Engineer: The target is 2-amino-4-hydroxy-6-hydroxymethyldihydropteridine pyrophosphokinase from Cytophagales.

Target sequence: MKNVVLLIGGNLGDRLSLIEEAENLLGKLFVIVQRSQIYETTAWGGESEGDYLNRILIIKTEMKPETVLRYTQDIEDILERTRSRKWGNRTMDIDILYIDGEVINTPLLAVPHPLIQERKFALVPLAELLPDFKHPLFGKSSRQLLDECKDMGEVNVYRP

Starting minibinder: MSNKELVEEIKEMFERLFEKVDKSDNEEVKKEIDELYKKIKEKGDKFTRTEYLEFMLGIVILRDKLEDQ

The predicted pose of the binder on its target:
């Protein structure tokens, strides 16, 4: 069993419903063991409300990392491919941030996600769920990475 | 056929295909998966959104299992 840390979310359509649907589909494949709060990321200067909603999930699985990636990509495709009759195109991103302490570098998959340290919308929920977990390449905790992050975006708990 | 009866028929087709894909990986099984996919798409209006999404995930799982053969 491996712990896989997923970042899910998007900025188009009914963002909360898409997160709930993604979690339902992921729960059919994987055991979801933890969920962060849902956070909203606003643009520079706070002028754009509701740009992204994001949540971190921690799942447990015995699947190979490549298989996890394929399923997350397939779920993204299922949710992107809407019937045109009642829905427009909708976006859901499901990113793999960590797989335990593994380091993976293949043409298709980089773990840890190479941009974690630069993205406050990932680090805020990481600091909630895994404040003391050390990045296997940088040796720094999620809390330390958040403190050092230069991303000026605002990331706040989403209150519907 | 009622929507409930259609949903149960689709579920039964999935159950049979999940059994076949674990025991066999021939072109006939691939064709049956493709036909089930087409049926789900054609009858899409008869499902709730949740049912439709779960059926689509079922197709993904079947295709993945077949390719791993």
């Amino acid at each position: 069993m491996k712990n896989v840390v997923l970042l899910i979310g998007g900025n188009l359509g009914d963002r909360l419903s898409l997160i709930e649907e993604a979690e339902n589909l992921l729960g059919k494949l994987f055991v979801i063991v933890q969920r962060s709060q849902i956070y909203e990321t606003t643009a520079w200067g706070g002028e754009s409300e509701g740009d992204y909603l994001n949540r971190i999930l921690i799942i447990k699985t015995e699947m190979k990392p490549e298989t996890v990636l394929r399923y997350t990509q397939d779920i993204e495709d299922i949710l992107e491919r809407t019937r045109s009759r009642k829905w427009g195109n909708r976006t859901m991103d499901i990113d793999i941030l960590y797989i335990d302490g593994e380091v993976i570098n293949t043409p298709l998959l980089a773990v840890p996600h190479p941009l974690i340290q630069e993205r406050k919308f990932a680090l805020v929920p990481l600091a909630e769920l895994l404040p003391d977990f050390k990045h296997p390449l940088f040796g720094k905790s999620s809390r330390q990475l958040l403190d050092e992050c230069k991303d000026m975006g605002e990331v706040n708990v989403y209150r519907p | 056929m009622s929507n409930k009866e259609l949903v149960e028929e689709i579920k039964e087709m999935f159950e049979r295909l999940f059994e076949k894909v674990d025991k066999s990986d021939n072109e006939e099984v691939k064709k049956e998966i493709d036909e089930l996919y087409k049926k789900i798409k054609e009858k899409g209006d008869k499902f709730t959104r949740t049912e439709y999404l779960e059926f689509m995930l079922g197709i993904v799982i079947l295709r993945d299992k077949l390719e791993d053969q």

Analyst: All structures and outcomes here are computed predictions, not measurements.

Engineer: What does the first trial, Tyr52Leu + Leu57Tyr in the binder's third helix, do?

Analyst: Predicted affinity falls sharply, so the starting design remains the template. Leu57 nestles among the target's Leu25, Lys28, Leu29 and Ile78, while Tyr52 has no lasting contact. The variant cannot be placed reliably. Tyrosine may be too bulky for that largely hydrophobic patch, though either mutation could be responsible.

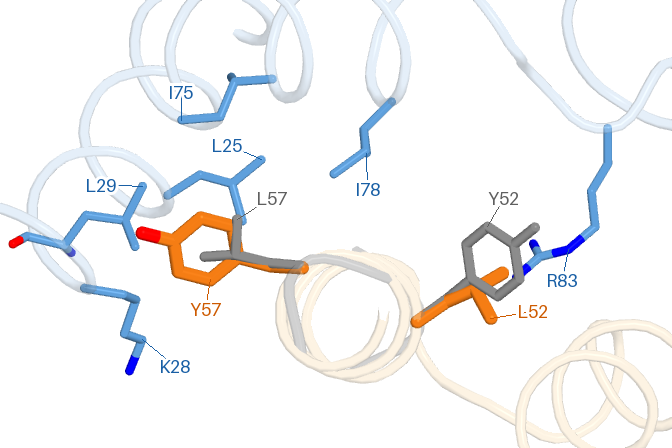
Leu57Tyr + Tyr52Leu overlaid on the template's pose near target Leu25, Lys28, Leu29 and Ile78, with old side chains gray, new ones orange and target residues blue. The close-ups each come from a single predicted structure, whose polar contacts are dashed; the text follows the consensus of the predictions, so the two can differ.

Engineer: And Asp64Asn + Asp68Glu, farther along that helix?

Analyst: This pair ranks better and becomes the template. Asp64 forms a salt bridge with target Arg70 and a hydrogen bond with Tyr71. Asn64 rests against both and hydrogen-bonds to Arg70 and Asp74. A neutral amide can donate and accept hydrogen bonds, which plausibly suits these oppositely charged neighbors. Position 68 merely trades grazing target Arg70 for grazing Thr67, but its share cannot be separated.

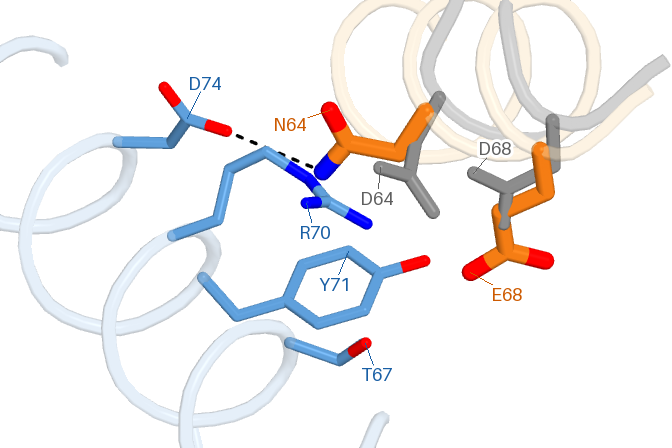
Asp64Asn + Asp68Glu beside target Thr67, Arg70, Tyr71 and Asp74.

Engineer: What about Met56Gly + Asn64Gly?

Analyst: Predicted affinity is about level, and the template stays. Gly56 keeps only a trace of methionine's contact with target Ile78, and Gly64 loses the hydrogen bonds. However, the binder shifts, and Tyr37 in its second helix now hydrogen-bonds to target Asp77 and the Ile78 backbone, which may compensate.

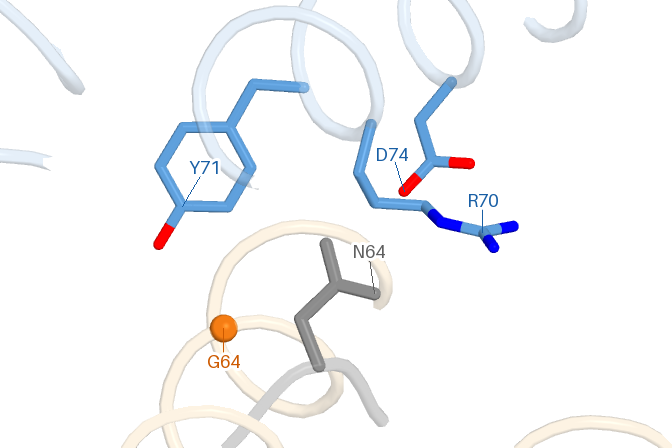
Asn64Gly near target Arg70, Tyr71 and Asp74.

Engineer: How does Arg49Glu + Met56Asn fare?

Analyst: It is predicted to bind far worse. At the start of the third helix, Arg49 lies against target Glu21 and forms a salt bridge with it. Glu49 puts a negative charge there instead, and the likely repulsion may outweigh its new bridge to target Arg83. Asn56 still touches target Ile78, though it is a more polar partner than methionine.

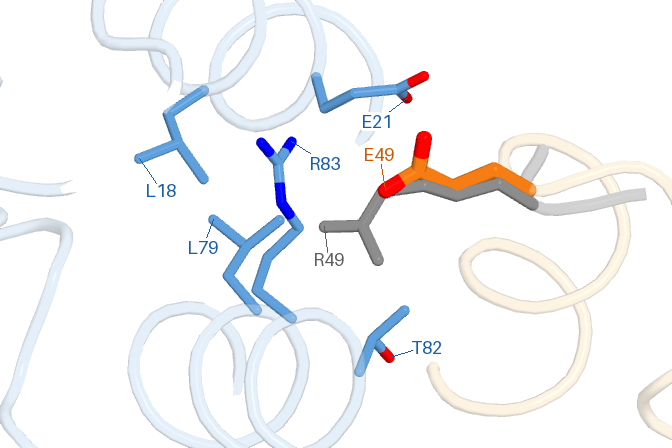
Arg49Glu near target Glu21, Thr82 and Arg83.

Engineer: What happens with Arg49Val + Glu68Arg?

Analyst: It underperforms badly in silico. Short, uncharged Val49 gives up both the packing and the salt bridge with target Glu21, and Arg68 finds no lasting partner. Since Glu68 only brushes the target, the loss at 49 is the likelier cause.

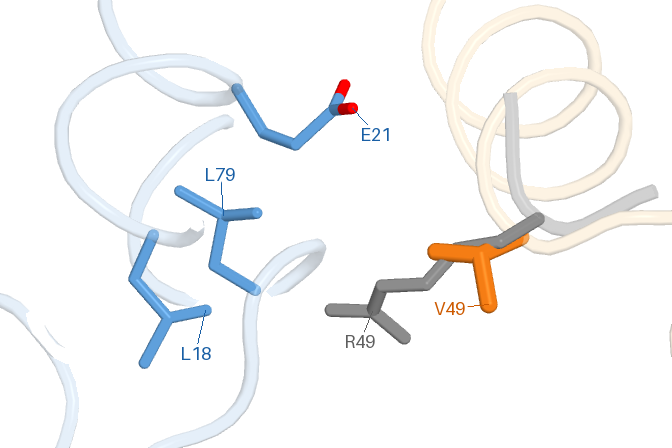
Arg49Val near target Leu18, Glu21 and Leu79.

Engineer: And Glu12Arg + Glu54Asp?

Analyst: The ranking is essentially unchanged, so neither is kept. Position 12, in the first helix, stays clear of the target. In the third helix, Asp54 loses glutamate's packing against target Lys28 but keeps the salt bridge, suggesting that charge matters more than length there.

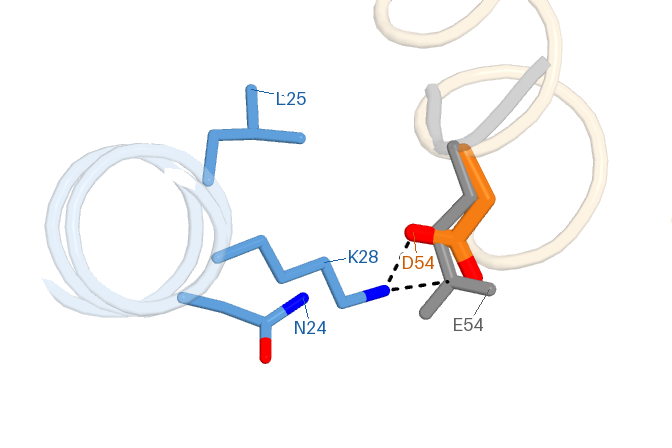
Glu54Asp near target Asn24, Leu25 and Lys28.

Engineer: What comes of Arg49Lys + Ile61Met?

Analyst: These are expected to reduce affinity greatly. Lys49 keeps the packing and salt bridge with target Glu21, but sits near the like charge of target Arg83. Met61 touches target Leu29, as isoleucine does. Repulsion or methionine's greater flexibility could contribute, but the contacts do not fully explain so large a drop.

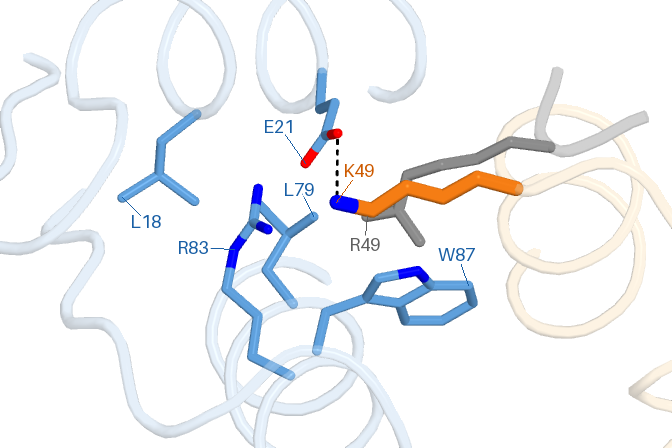
Arg49Lys near target Glu21, Leu79 and Arg83.

Engineer: How about Arg49His + Glu68Asp?

Analyst: It ranks worse, though less drastically. His49 hydrogen-bonds to target Glu21 and leans on Thr82, but the salt bridge is gone, as expected for a mostly neutral ring. Asp68 gains a bridge to target Arg70, which apparently does not make up the difference.

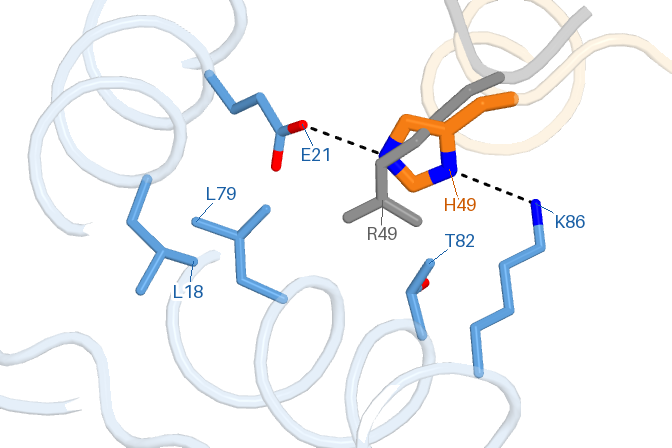
Arg49His near target Glu21, Leu79 and Thr82.

Engineer: What does Leu53Phe + Glu54Leu do?

Analyst: Predicted affinity drops steeply. In the template, Leu53 fits against target Glu21 and Leu79, while Glu54 pairs with Lys28. No dependable binding arrangement emerges for the variant. The ring may crowd the site, and leucine cannot form a salt bridge, but the two effects cannot be told apart.

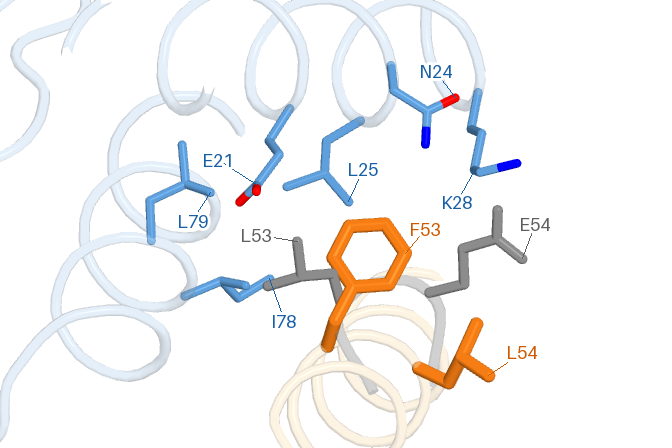
Leu53Phe + Glu54Leu near target Glu21, Lys28 and Leu79.

Engineer: And Leu53Arg + Met56Trp?

Analyst: The pair ranks much worse. Its position on the target is uncertain, so any explanation is tentative. Arginine would bring a long, charged side chain toward target Leu79, and tryptophan would add considerable bulk where Met56 meets target Ile78.

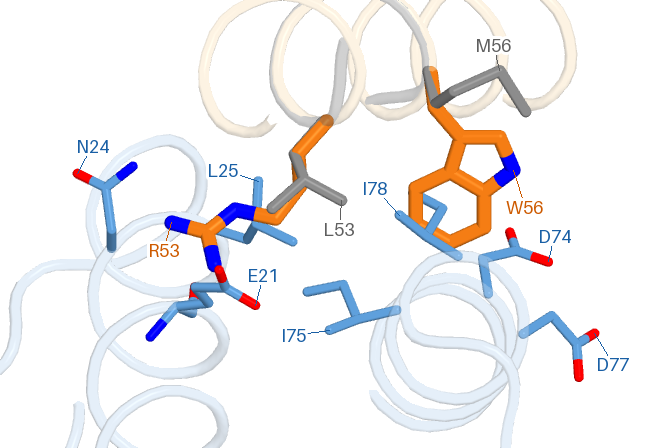
Leu53Arg + Met56Trp overlaid on the template's pose near target Glu21, Leu25 and Ile78.

Engineer: How does Lys31Arg + Val60Ala compare?

Analyst: It performs much like the template in silico and is not adopted. Position 31, in the second helix, engages the target in neither form. Val60, in the third, touches target Tyr71, Asp74 and Ile78, while alanine keeps only Asp74. Binder Ile61 now reaches Tyr71, perhaps offsetting the loss.

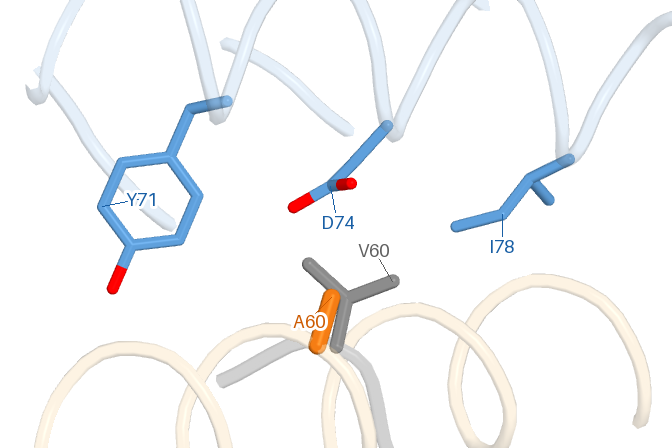
Val60Ala near target Tyr71, Asp74 and Ile78.

Engineer: What about Met56Arg + Val60Ala?

Analyst: Predicted affinity rises, and this becomes the template, keeping Asn64 and Glu68. Arg56 preserves the contact with target Ile78, presumably through its aliphatic stem, despite lying near positive Arg81. Ala60 again touches Asp74 and binder Ile61 gains Tyr71, while Leu57 loses Ile78. Val60Ala made little difference alongside Lys31Arg, which points to Arg56 or the combination, but the contacts offer no clear reason for the gain.

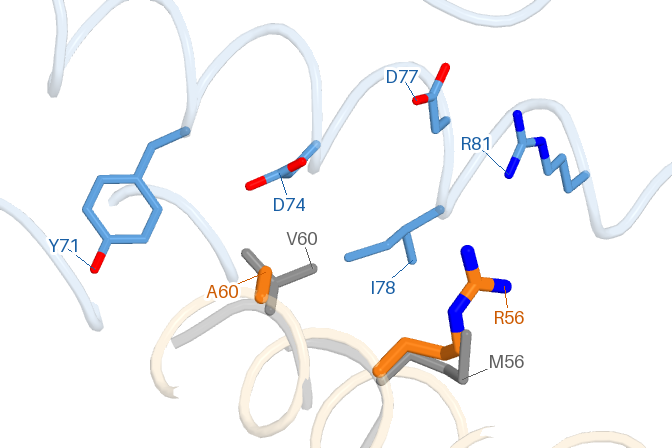
Met56Arg + Val60Ala near target Tyr71, Asp74, Asp77, Ile78 and Arg81.

Engineer: And Phe14Leu + Leu66Ala?

Analyst: Predicted binding holds steady, and the template stands. These positions, in the first and third helices, make no sustained contact with the target before or after. Arg56 is no longer close to target Arg81, with no evident benefit.

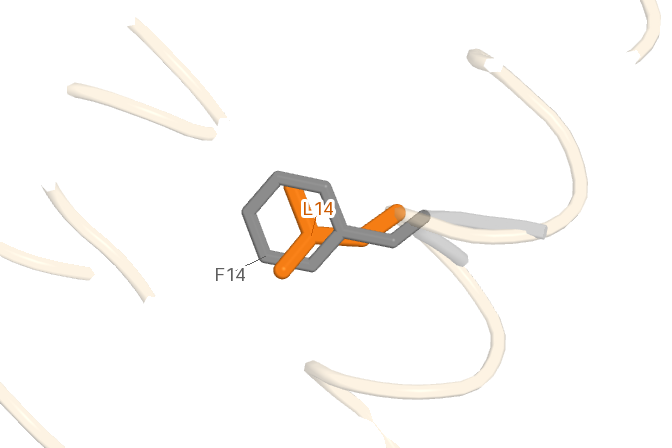
Phe14Leu, with no target residue near enough to be drawn.

Engineer: What happens with Tyr37Asp + Arg56Tyr?

Analyst: A large loss of affinity is expected. Tyr56 still meets target Ile78, and position 37 has no stable contact in either form, so the contacts leave this unexplained. The pair removes a positive charge and adds a negative one, which might be unfavorable for a binder covering target Asp74 and Asp77.

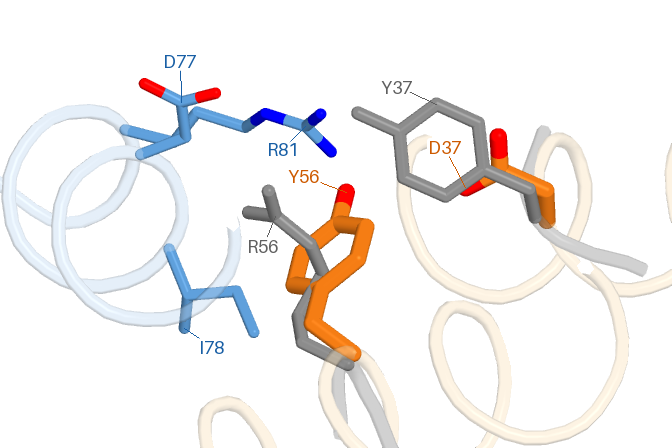
Arg56Tyr + Tyr37Asp near target Asp77, Ile78 and Arg81.

Engineer: How does Tyr52Thr + Leu57Trp fare?

Analyst: It underperforms by a wide margin in silico, with no trustworthy placement on the target. Tryptophan may overfill the space Leu57 occupies among target Leu25, Lys28 and Leu29. Both aromatic substitutions at 57 also remove Tyr52, however, which could be supporting the binder's own fold.

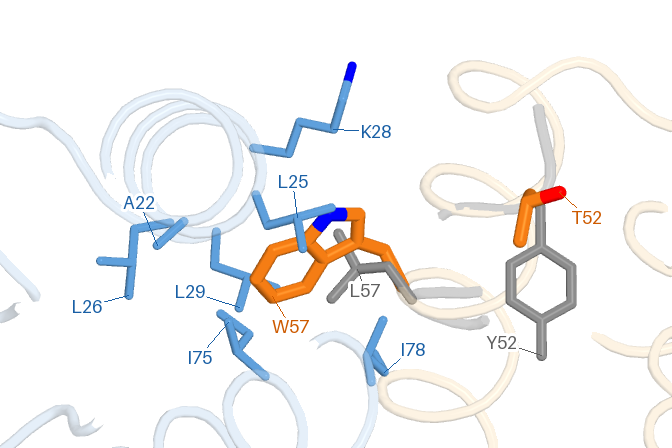
Leu57Trp + Tyr52Thr overlaid on the template's pose near target Leu25, Lys28 and Leu29.

Engineer: And Arg49Tyr + Leu57Lys?

Analyst: This is predicted to bind much worse, and how it would sit is unresolved. Tyrosine cannot replace arginine's salt bridge to target Glu21. Lysine would put a positive charge among the target's leucines and beside Lys28. Either could account for the loss.

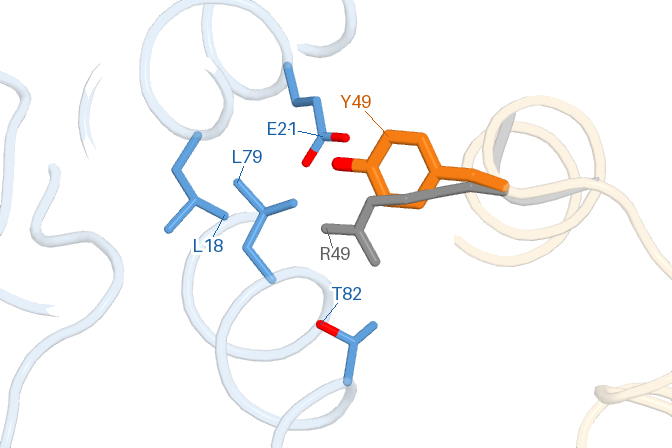
Arg49Tyr overlaid on the template's pose near target Leu18, Glu21, Leu79 and Thr82.

Engineer: Which design is best overall?

Analyst: The template carrying Met56Arg + Val60Ala + Asp64Asn + Asp68Glu. It ranks better than the start, and its interface is predicted with confidence.

Final sequence: MSNKELVEEIKEMFERLFEKVDKSDNEEVKKEIDELYKKIKEKGDKFTRTEYLEFRLGIAILRNKLEEQ

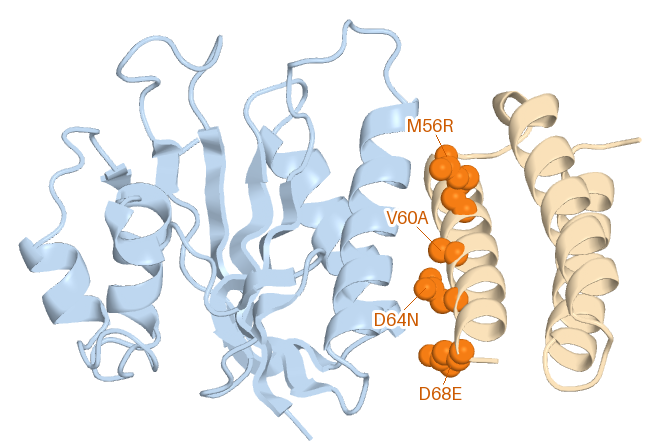
The final complex, with the target pale blue, the binder pale orange and the side chains that differ from the start as orange spheres.

Engineer: What does this target want from a binder?

Analyst: The predictions favor one helix, here the third, laid across the target's helices with a hydrophobic middle and polar partners around it. The middle takes aliphatic side chains: Leu53 against target Glu21 and Leu79, Leu57 against Leu25, Lys28 and Leu29, and Ile61 against Leu29 and Tyr71. Small Ala60 suffices opposite target Asp74.

Around these, they favor arginine at 49 for target Glu21, an acid at 54 for Lys28, arginine at 56 over Ile78, and a neutral amide at 64 between Arg70 and Asp74, although glycines at 56 and 64 together are tolerated in a shifted pose.

They argue against replacing Arg49, even with lysine, and against aromatic or positively charged side chains at 53 and 57, or aromatics at 56. Because every trial pairs two mutations, each single-position preference remains an inference.